# Side-chain replacements in a nanobody against SseA

The target was the 3-mercaptopyruvate sulfurtransferase SseA from Bacillales: MQDVQQASASGSVVLIDSRYARRYAGLEEPIDAKAGHIPGAVNYFWKDVLNADGRWSGVDALEERFVKLGKDDAIIVYCGSGVSACPNVIALEEAGYTNVKLYSGSWSDWISYEENAVAIGNAEAHKDV

The starting binder was this nanobody: EVQLVESGGGLVQAGGSLRLSCAASGSSISLNVTGWYRQAPGKQRVVVASIYPNGSTKYSNSVKGRFTISRDNAKNTVYLQMNSLKPEDTAVYYCWLLNLSDRAYWGQGTQVTVSS

Here is the predicted structure of the unmutated complex.
């Protein structure tokens, strides 16, 4: 958790939120007590490792999906409770990312501490399209 | 109410094999993503394997070639065949299920201990 607090504050480690976009944005939260995401996290919904017919995407598609991330970046992946992040971890490994960790406590652990800030909206998508 | 019950853990010597089972109820494994993760006390959670509705399987790099995930849809049961076990594989193994509505479920875990 301290590594995640550091990553959130500094922006030097990529934080990936694996949850559905509306939970990430703070628009709905059917499970946890607080809506939103860890400040600085970018959203990569875990289901998007699958193509339209429900098959695992090929390596080329996974590389394109993660193209904005540097192969040498330190990456921490989370979700609500540490389960739906698992497909993203495997997908990143297949796409050649070597410094990938799972924050197993994920969103539910993060929000259990009052000192941890919450972000909402799609701020990471605000860059020039 | 989705329930997952793991079994098949135990003590095994290095180089040995175990087969874990995960009996699911309240949701169909054939329609959802299922898989395994493991965690040893004081250690980070390690992703192990996943199996997808179309039958595709994926493995973390740490277990490729040694572990095989499979399922029996008629019994609504997921398996993890673990071969060439190492002391580093010692952990509690958790079965998990992700439905396509982004809900996650997991069991209470089964202990695997690999002695040298």
């Amino acid at each position: 958790m301290q590594d995640v607090q550091q990553a959130s504050a500094s922006g030097s480690v990529v934080l990936i939120d694996s949850r559905y976009a509306r939970r990430y944005a703070g628009l709905e939260e059917p499970i946890d007590a607080k809506a939103g995401h860890i400040p600085g996290a970018v959203n990569y919904f875990w289901k998007d490792v699958l193509n339209a017919d429900g098959r695992w995407s090929g390596v080329d598609a996974l590389e394109e999906r993660f193209v904005k991330l540097g192969k040498d970046d330190a990456i921490i992946v989370y979700c609500g409770s540490g389960v739906s992040a698992c497909p993203n971890v495997i997908a990143l490994e297949e796409a050649g990312y070597t410094n990938v960790k799972l924050y197993s406590g994920s969103w539910s652990d993060w929000i259990s501490y009052e000192e941890n800030a919450v972000a909402i909206g799609n701020a990471e998508a605000h860059k020039d399209v | 109410e989705v329930q997952l019950v793991e079994s098949g853990g135990g003590l095994v010597q290095a180089g040995g094999s175990l087969r874990l089972s995960c009996a699911a109820s309240g949701s169909s494994i054939s329609l959802n993503v299922t898989g395994w993760y493991r965690q040893a006390p004081g250690k980070q959670r390690v992703v192990v394997a996943s199996i997808y509705p179309n039958g595709s399987t994926k493995y973390s790099n740490s277990v490729k070639g040694r572990f095989t995930i499979s399922r029996d849809n008629a019994k609504n049961t997921v398996y993890l065949q673990m071969n060439s076990l190492k002391p580093e594989d010692t952990a509690v193994y958790y079965c998990w299920l992700l439905n396509l509505s982004d809900r996650a479920y997991w069991g209470q875990g089964t202990q695997v201990t690999v002695s040298s």

Let's look at the site, numbering each chain sequentially rather than by an antibody scheme. The nanobody's CDR3 loop lay across the target's Trp46, Val83 and Pro87. CDR2 met the target loop carrying Arg55 and Trp56, while the framework touched helical target residues, including Val89 and Ile90.

All structures and binding effects here came from computation, and none should be taken as an experimental finding. Each round was compared with the best design so far, the reference.

## Round 1: Y52F and L98P

With Y52F and L98P together, predicted affinity fell steeply. The binder's Tyr52 had rested on target Leu50 and Trp56, and its Leu98 on target Trp46, Val83, Ser84 and Pro87. The variant could not be placed reliably. Proline may have distorted CDR3, but this round could not separate the replacements.

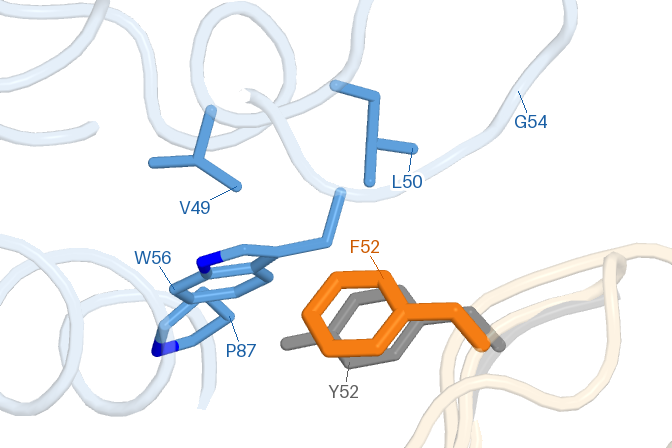
Y52F laid onto the earlier pose, with the old side chain gray, the new one orange and target residues, including Leu50 and Trp56, blue. Throughout, dashed lines are the polar contacts of just the one model drawn; the text goes by what most predictions agree on, which may be fewer bonds.

## Round 2: Y52F

On its own, Y52F sent computed binding down. Only a hydroxyl was removed, yet no dependable pose emerged, suggesting that a purely nonpolar ring suited this spot poorly. The steeper fall in the previous round probably owed something to L98P.

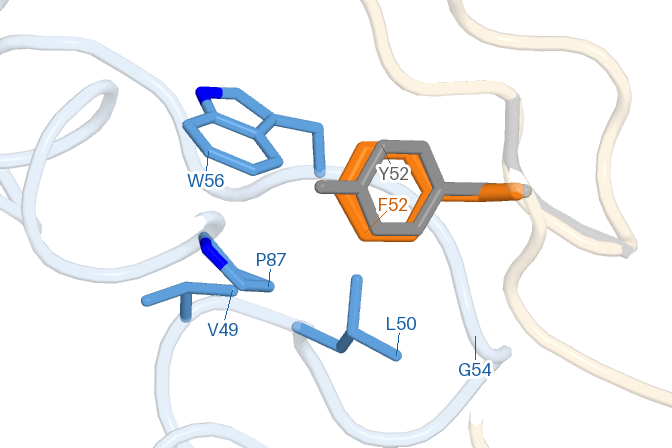
Y52F overlaid on the earlier pose, near target Leu50 and Trp56.

## Round 3: Y52T

Predicted affinity rose with Y52T, which entered the reference. Threonine traded the ring's packing for a hydrogen bond to the backbone of target Gly54. The binder's Ser50 and Asn54 gained hydrogen bonds to target Trp56 and the Asp53 backbone, respectively, although binder Leu100 lost its bond to target Lys47. The smaller side chain may have let CDR2 settle closer.

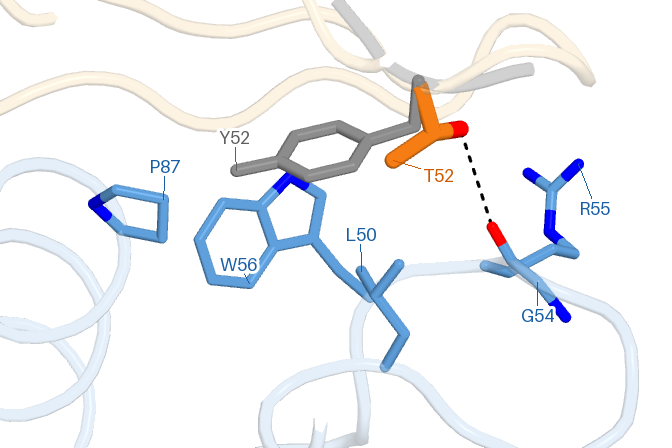
Y52T beside target Gly54, Arg55 and Trp56.

## Round 4: K58L and N99S

For K58L with N99S, predicted affinity was higher, and both were carried forward. In CDR2, Leu58 gave up lysine's salt bridge to target Glu94 but still lay against target Trp56, Ile90 and Glu94. Binder residue 99 only grazed target Trp46, before and after. Leucine plausibly suited its partly hydrophobic surroundings, though neither replacement was tested alone.

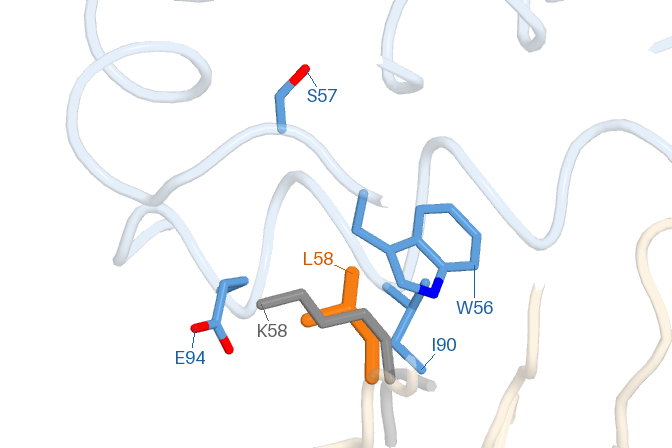
K58L with target Trp56, Ile90 and Glu94.

## Round 5: L58T and L100I

Combining L58T and L100I drove computed binding far down, leaving no trustworthy pose. Threonine may have been too short to cover target Trp56 and Ile90. In CDR3, Leu100 had regained its backbone hydrogen bond to target Lys47, which a beta-branched isoleucine might have disturbed. Either could have been responsible.

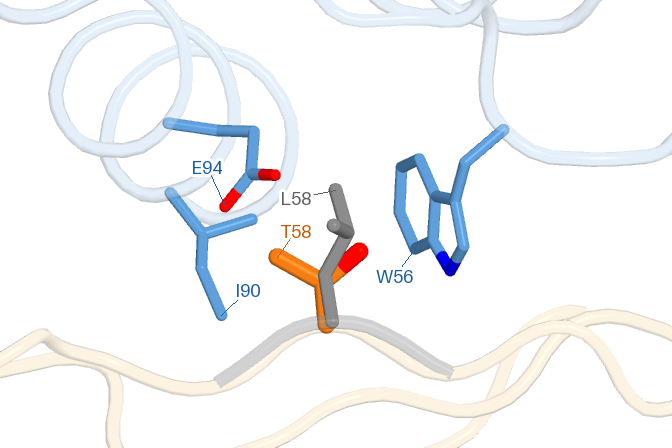
L58T superimposed on the earlier pose, with target Trp56, Ile90 and Glu94.

## Round 6: L98S

Predicted affinity was much lower with L98S, and the binder's placement became uncertain. Its Leu98 had occupied the largely nonpolar patch around target Trp46, Val83 and Pro87. A small, polar serine presumably could not fill that space or shield it from water.

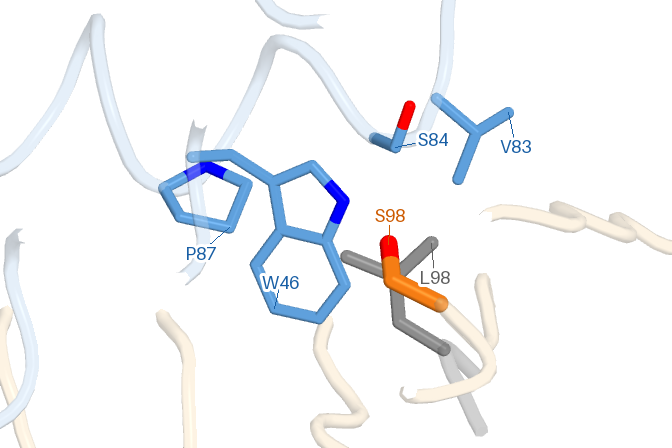
L98S with target Trp46, Val83, Ser84 and Pro87.

## Round 7: Y105F

The replacement Y105F left predicted affinity about level, so the reference stood. Either ring at this CDR3 position merely brushed target Val83, suggesting that the hydroxyl contributed little.

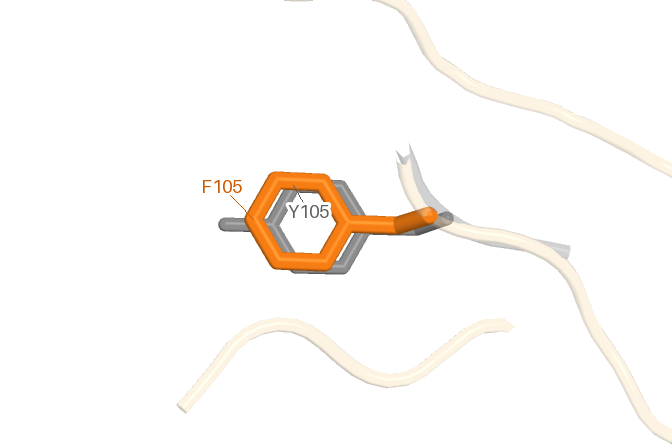
Y105F, with no target residue near enough to draw.

## Round 8: D102L

After D102L in CDR3, computed binding went down sharply. Leucine kept aspartate's contact with target Phe45 but lost its hydrogen bond to target Trp46. Farther away, binder Asn54 lost a backbone bond to target Arg55. Tryptophan's ring NH donates hydrogen bonds, so even this aromatic corner apparently favored a polar partner.

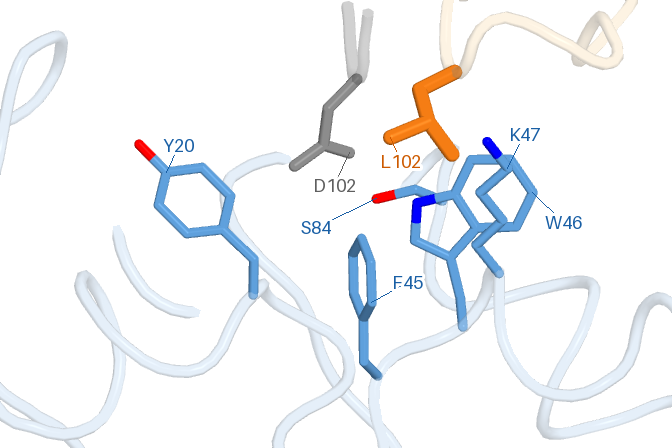
D102L near target Phe45, Trp46 and Lys47.

## Round 9: T52F and T57L

Pairing T52F with T57L made predicted affinity fall a long way, and no reliable complex emerged. Binder Thr52 had bonded to the target's Gly54 backbone and nestled against its Arg55 and Trp56, whereas binder Thr57 had hardly reached the target. Phenylalanine's bulk and missing hydroxyl were plausible causes, echoing round 2, but T57L may have contributed.

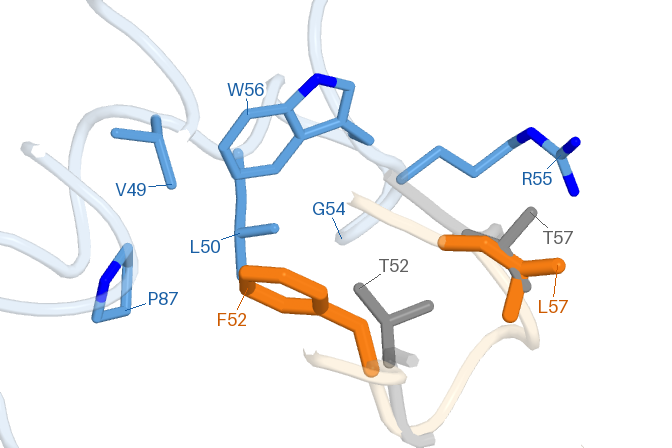
T52F and T57L with target Gly54, Arg55 and Trp56.

## Round 10: S50L and D102M

With S50L and D102M, predicted affinity was far lower, and the pose was unresolved. Leucine may have crowded target Trp56, where binder Ser50 had rested. Methionine, meanwhile, would be a poor substitute for aspartate as a hydrogen-bond partner of target Trp46. Their separate effects remained unknown.

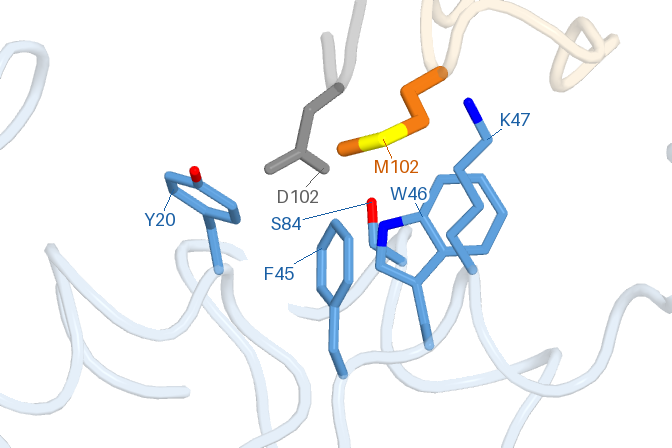
D102M beside target Phe45 and Trp46.

## Round 11: N54D

Computed binding went up with N54D, and this variant became the reference. Asparagine had hydrogen-bonded to the target's Asp53 backbone and, through its own backbone, to target Arg55. Aspartate instead leaned against that arginine and formed a salt bridge with it. Since the two side chains are similar in size, complementary charge was the likely advantage.

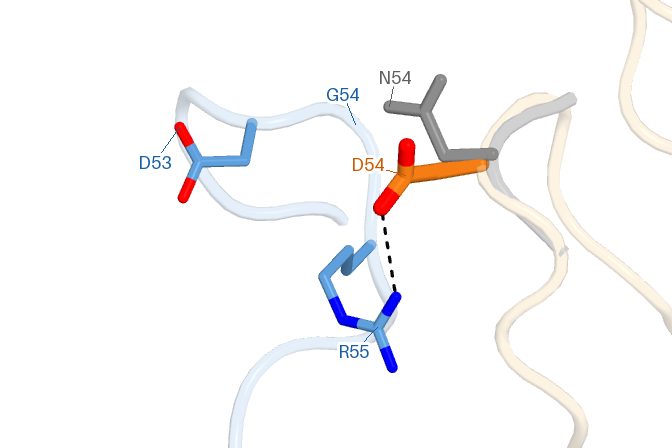
N54D with target Asp53, Gly54 and Arg55.

## Round 12: R103N

Predicted affinity hardly moved with R103N, which was not kept. A glancing contact between CDR3 and target Ile31 disappeared. Elsewhere, binder Arg45 gained packing against target Gly82, and binder Thr52 lost its hydrogen bond to target Gly54. The arginine at 103 seemed dispensable.

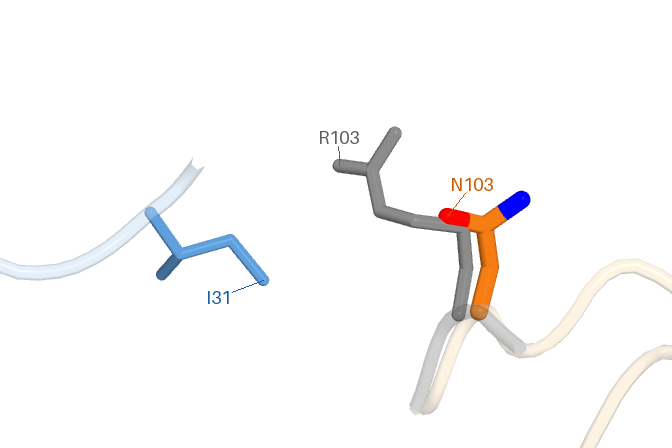
R103N and target Ile31.

## Round 13: T34G and S50G

When T34G and S50G came together, predicted affinity rose, and both joined the reference. Position 34, in CDR1, had no lasting target contact in either form. Binder Gly50 only skimmed target Trp56 and Ile90, where serine had pressed against the tryptophan. Binder Thr52 now packed against target Gly54 instead of hydrogen-bonding to it. These contacts did not explain the gain.

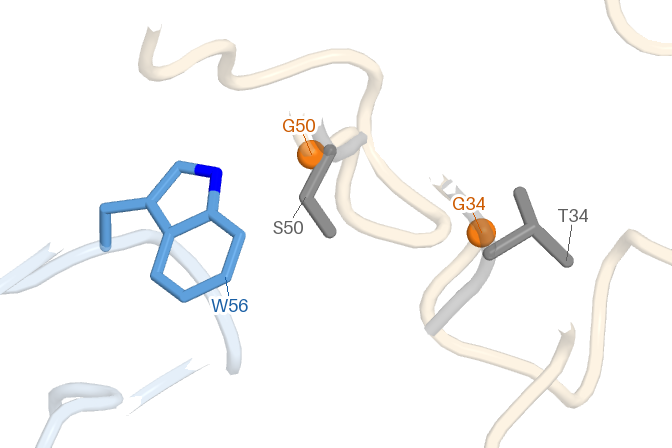
S50G and T34G with target Trp56.

## Round 14: I51W and T52E

The pair I51W and T52E took computed binding down substantially. Binder residue 51 remained at the fringe of target Trp56, while binder Glu52 kept threonine's contacts with target Arg55 and Trp56 but lost Gly54. The binder's Val33 and Ser56 also lost contacts with that target loop, so the added bulk or charge may have unseated CDR2.

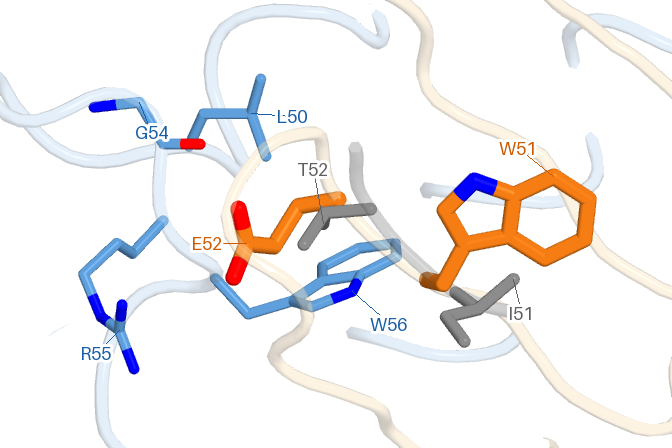
T52E and I51W near target Gly54, Arg55 and Trp56.

## Round 15: T57P

Computed binding was essentially unchanged by T57P, and the reference stayed. Like threonine, proline scarcely met target Trp56. The neighboring binder Ser56 lost a hydrogen bond to that tryptophan's backbone, apparently at little net cost.

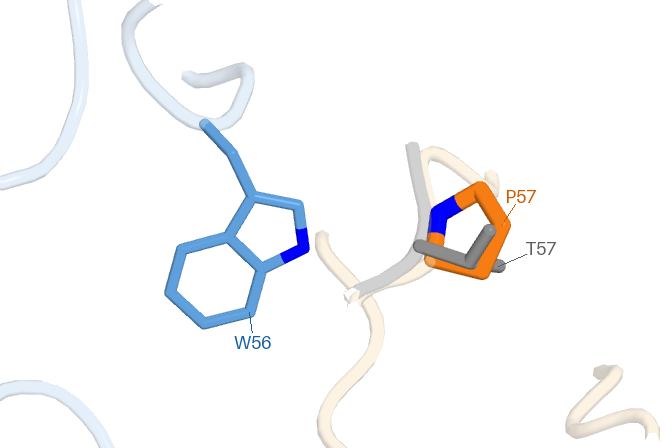
T57P beside target Trp56.

## Round 16: T52G and Y59W

Predicted affinity fell heavily with T52G and Y59W. Binder Gly52 retained only a faint touch on target Trp56, and binder Ser56 lost its packing against target Arg55. The new Trp59 just reached target Ile90, where tyrosine had made no steady contact. Losing threonine's packing was a plausible cause, though not an isolated one.

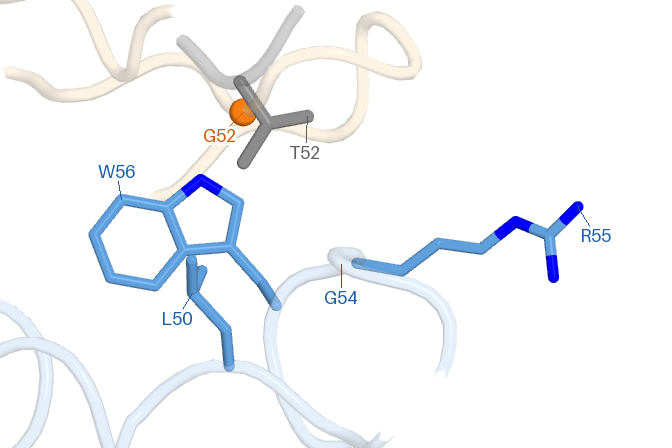
T52G with target Gly54, Arg55 and Trp56.

## T34G, S50G, Y52T, N54D, K58L and N99S together

The best design was the reference from round 13, with predicted affinity far higher than at the start and a confidently modelled interface: EVQLVESGGGLVQAGGSLRLSCAASGSSISLNVGGWYRQAPGKQRVVVAGITPDGSTLYSNSVKGRFTISRDNAKNTVYLQMNSLKPEDTAVYYCWLLSLSDRAYWGQGTQVTVSS

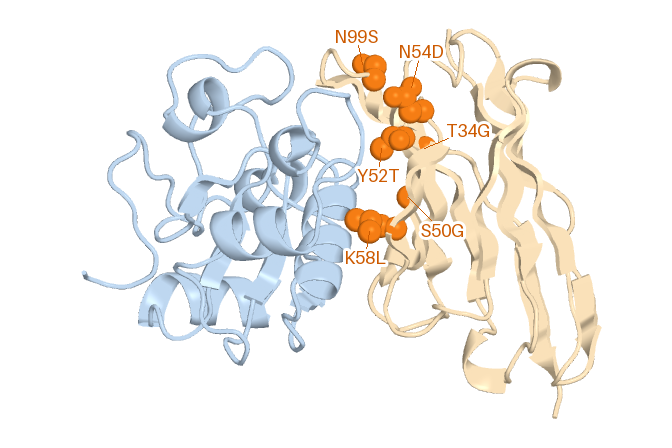
The whole final complex, with the target pale blue, the binder pale orange and side chains that differ from the start as orange spheres.

So what did this target want? Over its Trp46, Val83 and Pro87 patch, the predictions favored hydrophobic bulk, with leucine far ahead of serine at binder position 98. At binder position 102 they favored aspartate, able to accept a hydrogen bond from target Trp46. The binder's Val33, Arg45, Val47, Trp96 and Trp106 also carried the interface, but were never varied.

Along the target's Gly54 to Trp56 stretch, the predictions favored a compact, hydroxyl-bearing threonine at binder position 52. They also favored aspartate at 54 beside target Arg55, although the final model showed packing there without the salt bridge. Leucine at binder position 58 and glycine at 50 were favored too, each as half of a pair. Binder positions 57, 103 and 105 tolerated the single replacements tried.

The predictions argued against a small polar residue at binder position 98, a nonpolar one at 102 and phenylalanine at 52. With less certainty, because the evidence came from paired replacements, they also discouraged proline at 98, glutamate or glycine at 52, leucine at 50 and threonine at 58.